The target was an RNA polymerase sigma-70 region 2 domain-containing protein from an Actinomycetes bacterium.

Target sequence: MPGDRLSATPHRCPGFVTDLVLRCADGEEEALGRLVDLFLPWVLGVVGEASSLMTDALAVEAFGRMWREAPGFDPKLGGAVAWVLEQARLTRVDTLRRGGLRSATAGD

Starting binder: MSSSSKGPDGLDWDWLTKRTAKLLRLMSTGNPEYDENMKILEENIGNIEEQEDPIEKLFDFIDSVP

Here is the predicted structure of the unmutated complex.
């Protein structure tokens, strides 16, 4: 078979990030690893707003969320980059809800 | 042998944690090749899917680090 790692395919290919998300949806863990390679600094920035002390753990949670949610990704509905960053934002929201519930209980 | 229990999604969370830790180490040590490649991508986040050459350079570098 011809070379397979370069973009030598004769077909229309999805965008690079779109392809990674679709491959995650197919169960390819290596594609999730590439999302980590590309997006870790942005994901850290997004989740770090919820907790600077737990930023590293929250980033791992965000990528795990991407894995779980990738089967629902639809490239016709939006771009893959925005989708990736939305998963980090949703992780931040969930973390703030946990922290906000504790703060609301305490009052001060 | 994958000794970590996988979650219900079939993801090896230990592997994911270790992959993320590799990148965090590159960031915290201030590795100049990592920083340069990421700076190009950060400056072009609005069209990152068009940045195939900087992405390929980043992946090649990350793969070269043990």
């Amino acid at each position: 078979m011809p070379g397979d790692r370069l973009s030598a395919t004769p077909h229309r290919c999805p965008g690079f990030v779109t392809d990674l998300v679709l491959r995650c949806a197919d169960g390819e863990e290596e594609a999730l690893g590439r999302l980590v390679d590309l997006f870790l600094p942005w994901v850290l920035g997004v989740v770090g707003e919820a907790s600077s002390l737990m930023t590293d753990a929250l980033a791992v949670e965000a990528f795990g969320r991407m894995w779980r949610e990738a089967p629902g990704f639809d490239p016709k509905l939006g771009g893959a980059v925005a989708w990736v960053l939305e998963q980090a934002r949703l992780t931040r929201v969930d973390t703030l809800r946990r922290g906000g519930l504790r703060s609301a209980t305490a009052g001060d | 042998m994958s000794s970590s229990s996988k979650g219900p999604d079939g993801l090896d969370w230990d592997w994911l944690t270790k992959r993320t830790a590799k990148l965090l180490r590159l960031m915290s040590t201030g590795n100049p090749e990592y920083d340069e490649n990421m700076k190009i991508l950060e400056e072009n986040i609005g069209n990152i899917e068009e940045q195939e050459d900087p992405i390929e350079k980043l992946f090649d570098f990350i793969d070269s680090v043990p």

Every structure described here, and every gain, loss or lack of change in binding, was computed rather than measured.

The first mutant, W13Y+I48L+E50H, was predicted to bind more tightly and became the running best. In a binder loop, I48 had touched only the target's W42, whereas leucine reached a hydrophobic cluster of V17, L38, F39 and V81. In helix 1, Y13 gave up tryptophan's contacts with target V60 and E61 but hydrogen-bonded to R68. Position 50 made no lasting contact either way, so the other two mutations were the likelier contributors.

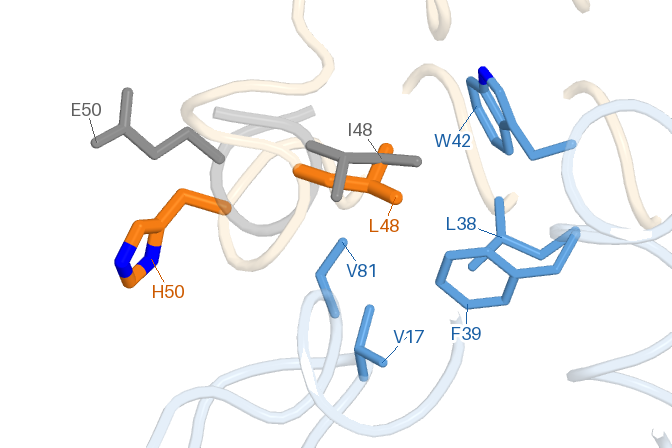
I48L and E50H with target V17, L38, F39, W42 and V81; old side chains are gray, new ones orange and target residues blue. Throughout, dashed lines are the polar contacts of just the one model drawn; the text counts only contacts that most of the models share.

E49Y+I55D+L58Y was predicted to weaken binding relative to that running best. The binder's loop residue E49 had hydrogen-bonded to the target backbone from F16 to T18, while tyrosine only rested against V81. In helix 3, D55 lost isoleucine's packing against target F16 and L38, and Y58 moved from target L38 to D37. Both polar and hydrophobic losses could have mattered.

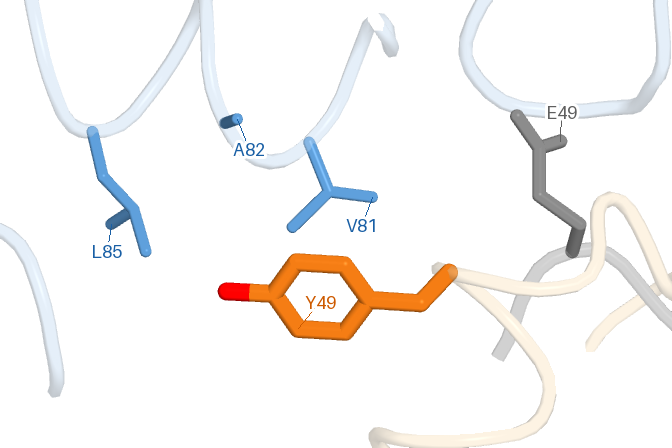
E49Y with target V81, A82 and L85, the old binder overlaid on the new pose.

Much weaker binding was predicted for Y13F+I45V+I62K. Lacking a hydroxyl, F13 lost the hydrogen bond to target R68. The loop's V45 still touched target W42, but K62 in helix 3 lost isoleucine's contact with target D37, despite their opposite charges.

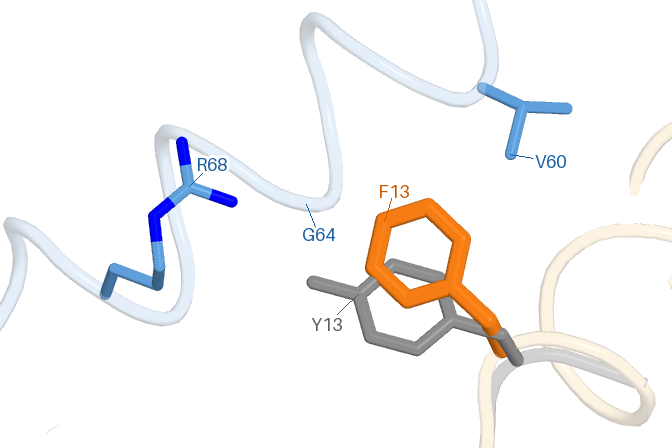
Y13F beside target V60, G64 and R68.

L24A+E49W was also predicted to bind far more weakly. In helix 1, L24 had lain against target L40, L44 and D56, a surface that alanine could hardly reach. Tryptophan exchanged E49's hydrogen bonds for glancing contact with target R12 and P14, so two separate attachment points suffered.

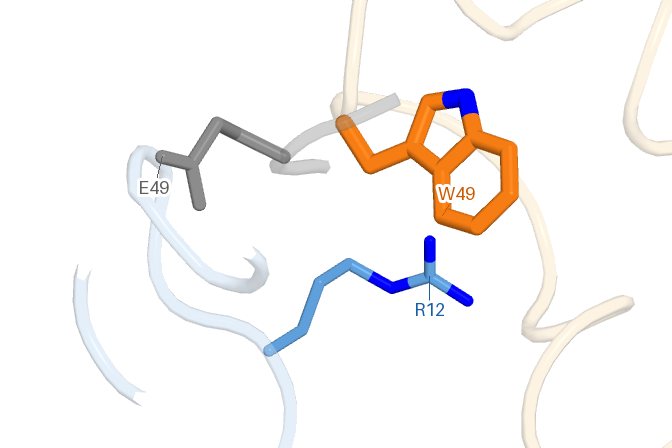
E49W near target R12, the old binder overlaid on the new pose.

D9F+L16E+L24Y was predicted to weaken binding sharply. No reliable bound arrangement emerged, leaving only the old contacts as clues. The loop's D9 had touched target W67 and R68, and L16 in helix 1 had sat against target L32, V60 and F63. Burying glutamate in that oily patch was plausibly costly, and tyrosine may have crowded L24's site.

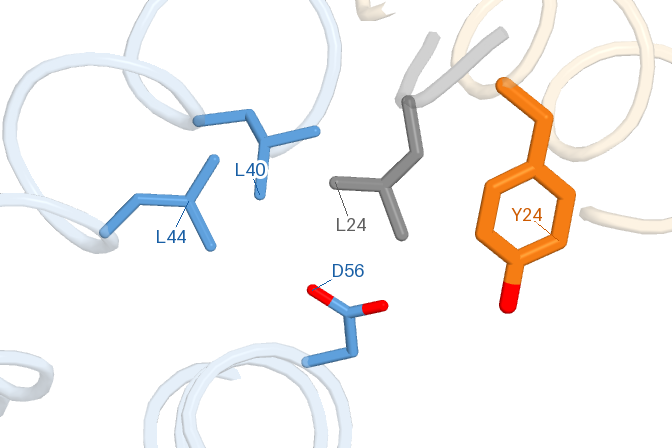
L24Y with target L40, L44 and D56, the mutant placed on the earlier pose.

For E42D+E49Q+D63N, the prediction was much weaker binding. Glutamine kept none of E49's contacts despite its similar size, suggesting that the target backbone there preferred a charged acceptor. In helix 3, N63 lost aspartate's salt bridge to target R34, while in helix 2 the shorter D42 only grazed target W42.

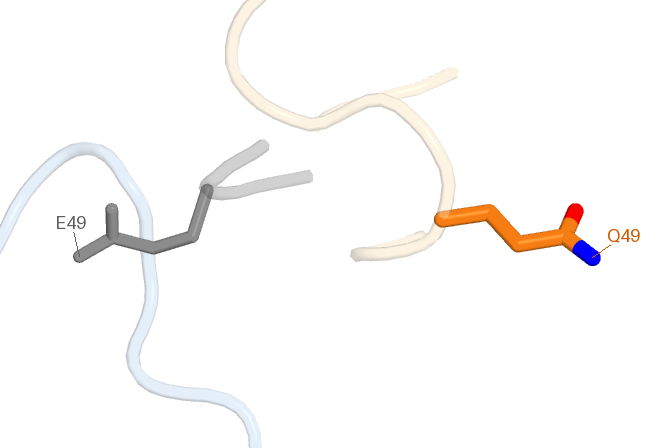
E49Q, the old binder overlaid on the new pose, with no target residue near enough to draw.

L24D+E49K was predicted to weaken binding greatly. Aspartate replaced L24's packing with a negative charge close to the target's own D56. Lysine, whose side chain donates hydrogen bonds where glutamate accepts them, found no stable partner.

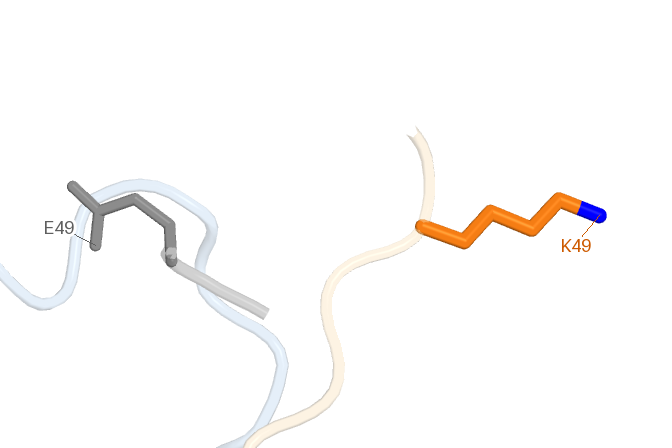
E49K, the old binder overlaid on the new pose, with no target residue in range.

Y13W+T20I was predicted to leave binding about the same, and was not kept. In helix 1, I20 retained threonine's contacts with target L40 and V60 and added V36. W13 regained target V60 but lost the bond to R68, so a gain and a loss may have cancelled.

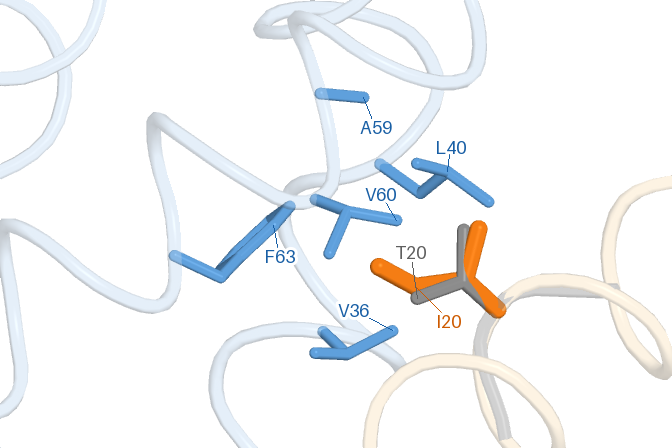
T20I among target V36, L40, A59, V60 and F63.

T20I+E42D was predicted to strengthen binding, and both mutations joined the running best. With Y13 retained, I20 extended threonine's contacts to target V36 and A59, a nonpolar setting that probably suited it better than a hydroxyl. D42 kept glutamate's packing against target W42 and added a hydrogen bond to it. Neither mutation was tested alone, so the credit could not be divided.

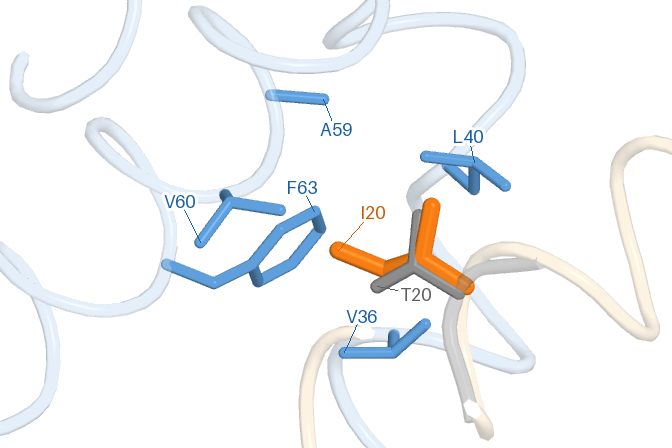
T20I with target V36, L40, A59, V60 and F63.

Against this new running best, L16R+E56H was predicted to bind much more weakly. L16 had touched target V60 and F63, and E56 in helix 3 had touched target F16, but the mutant could not be placed with confidence. As with L16E, a charge on a hydrophobic surface was a reasonable suspect.

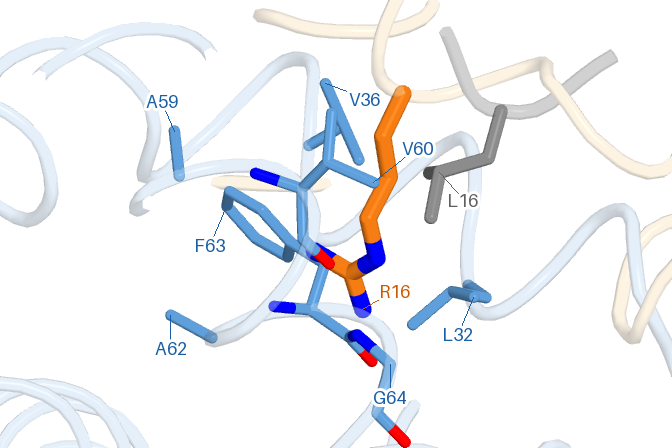
L16R near target L32, V36, V60 and F63, the mutant placed on the earlier pose.

L16F+F59Y was predicted to weaken binding severely. F16 kept leucine's partners and added target L32. In helix 3, Y59 lost phenylalanine's contacts with target F16, D37 and L38, lying against G33 and R34 instead. Either the bulk at position 16 or the new hydroxyl may have disturbed the fit.

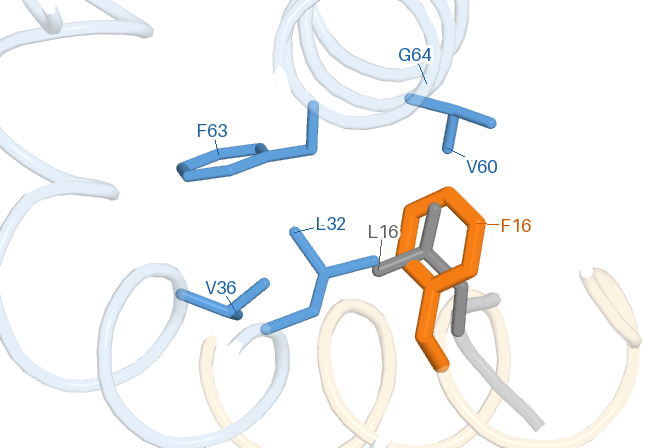
L16F among target L32, V36, V60, F63 and G64.

Far weaker binding was likewise predicted for E49T+F59Y. Short, neutral threonine made none of E49's hydrogen bonds. Y59 held on to target R34, D37 and L38 this time, but again missed the target's F16.

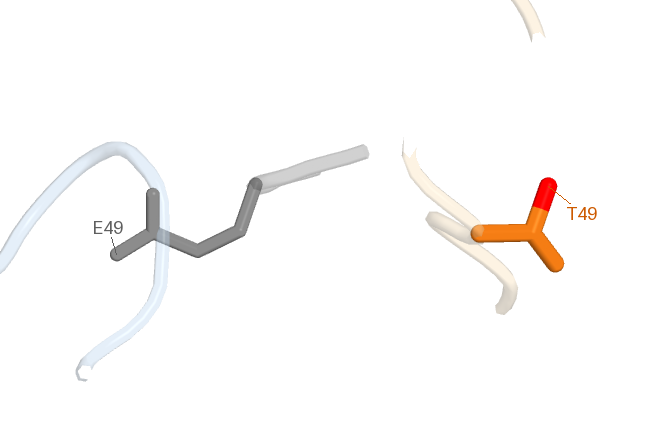
E49T, the old binder overlaid on the new pose, with no target residue close enough to show.

D9E+R19W was predicted to bind more weakly. E9 lost aspartate's salt bridge to target R68 and its backbone hydrogen bond to W67. In helix 1, W19 still touched target G33 and V36 and hydrogen-bonded to D37, but could not replace arginine's salt bridges to E30 and D37. Lost charge pairing was a likely explanation.

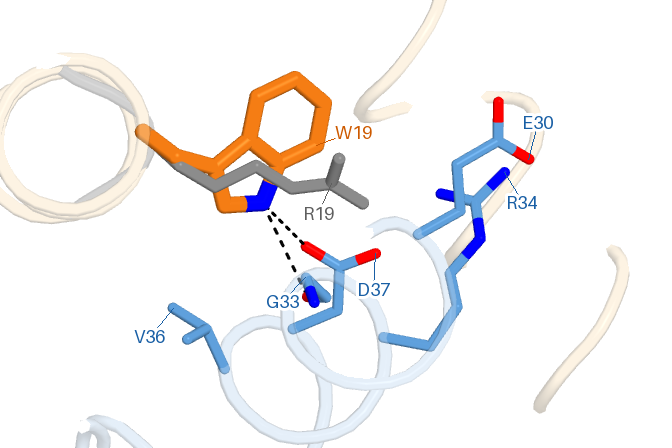
R19W beside target E30, G33, R34, V36 and D37.

K6W+M27Y+I62H was predicted to weaken binding greatly. The loop's K6 had formed a salt bridge with target E29, and M27 in helix 1 had nestled against target P41 and L44. Neither aromatic replacement held a contact. H62 added a hydrogen bond to target D37, apparently too little to compensate.

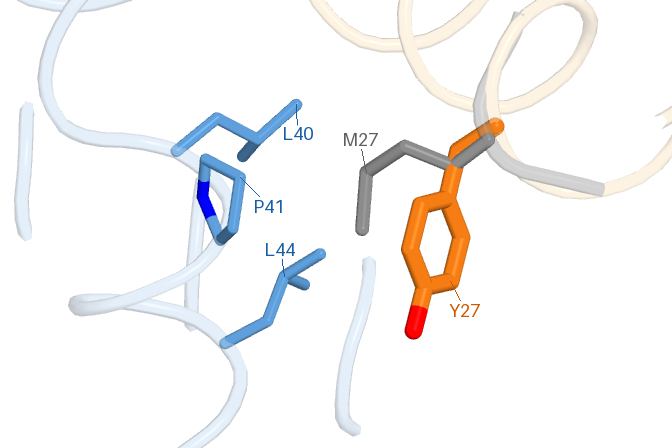
M27Y with target L40, P41 and L44.

M38T+I62R was predicted to bind far more weakly. Yet T38 in helix 2 still touched target P41, and R62 still touched target D37. Some contacts disappeared elsewhere, including binder D9's salt bridge, but those at the mutated sites did not explain so large a drop.

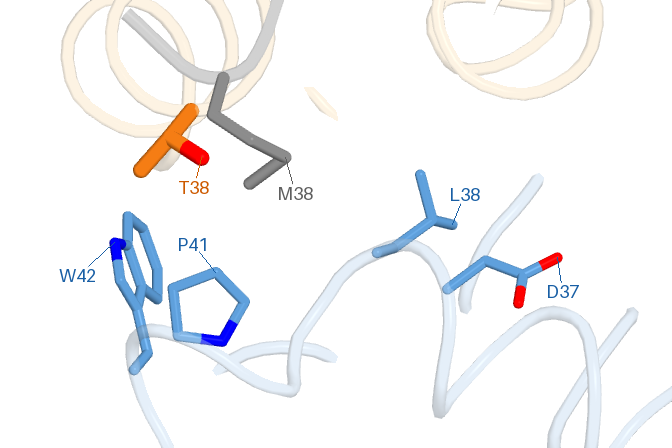
M38T near target D37, L38, P41 and W42.

Weaker binding was predicted for M38R+I45M+E52P. R38 stayed against target P41 and added a hydrogen bond to the L38 backbone, while M45 stayed against target W42. In helix 3, positions 52 and 56 both lost contact with target F16, perhaps because proline altered the local backbone.

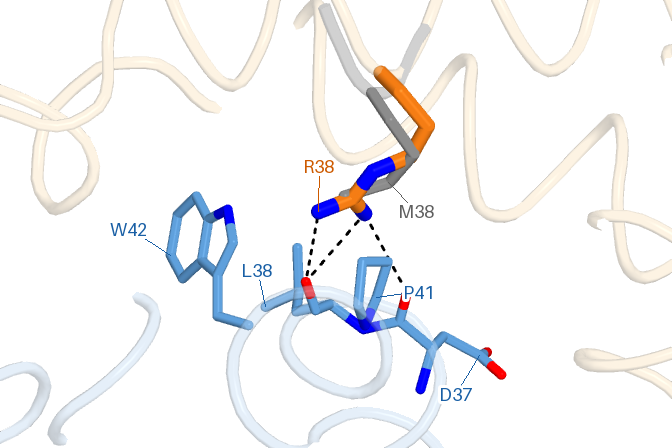
M38R near target D37, L38, P41 and W42.

Y13W+L48I, which restored two starting residues, was predicted to weaken binding. W13 again lacked the bond to target R68. Leucine had fitted against target V17, L38, F39, W42 and V81, whereas isoleucine merely brushed part of that cluster, suggesting that the position of the side-chain branch mattered.

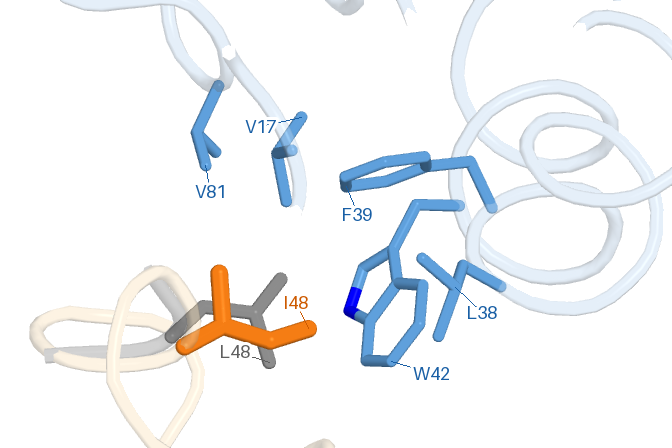
L48I among target V17, L38, F39, W42 and V81.

L41N+E49D was predicted to bind more weakly. D49 kept most of glutamate's hydrogen bonds but lost the backbone-to-backbone bond with target F16 and the packing against T18. In helix 2, polar N41 settled against target L38, which leucine had only skimmed. Shorter reach or a partly buried amide could have been responsible.

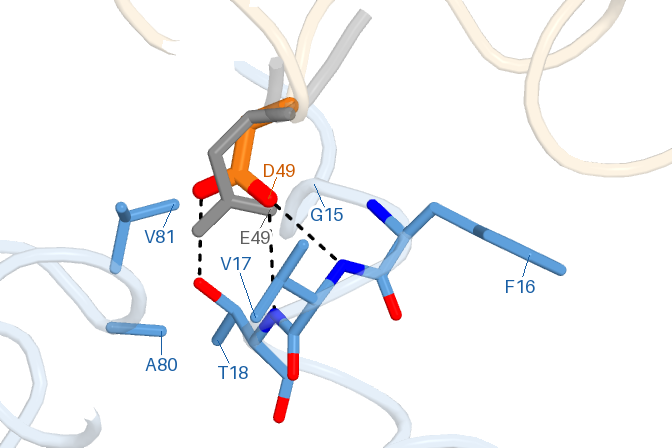
E49D with target G15, F16, V17, T18, A80 and V81.

The best design overall carried W13Y+T20I+E42D+I48L+E50H and was predicted to bind more tightly than the start, with a confidently modelled interface.

Final binder: MSSSSKGPDGLDYDWLTKRIAKLLRLMSTGNPEYDENMKILDENIGNLEHQEDPIEKLFDFIDSVP

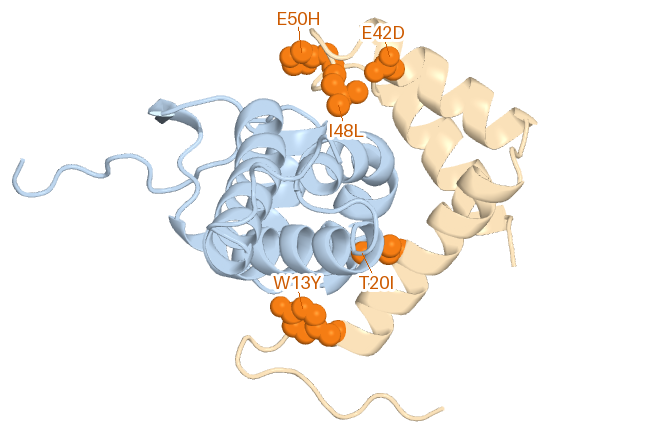
The final complex, with the target pale blue, the binder pale orange and side chains that differ from the start as orange spheres.

For this target, the predictions favored a binder with an aliphatic face on helix 1: L16, I20, L23, L24 and M27, covering the target surface around V36, L40, L44 and V60. They also favored leucine at binder position 48, in the cluster around target F39, and I55 and F59 against target F16 and L38.

Among polar contacts, the best-supported preference was for binder E49 against the target's F16 to T18 backbone, since every mutant that replaced it was predicted to bind more weakly. The favored design also paired binder Y13 and D9 with target R68, binder D42 with target W42, and binder K6, R19 and D63 with oppositely charged target residues.

Because mutations came in groups, these single-position preferences remain inferences. With that limit, the predictions argued against charges at binder positions 16, 24, 55 and 62, aromatic rings at 16 and 27, tyrosine at 59, and giving up the glutamate at 49.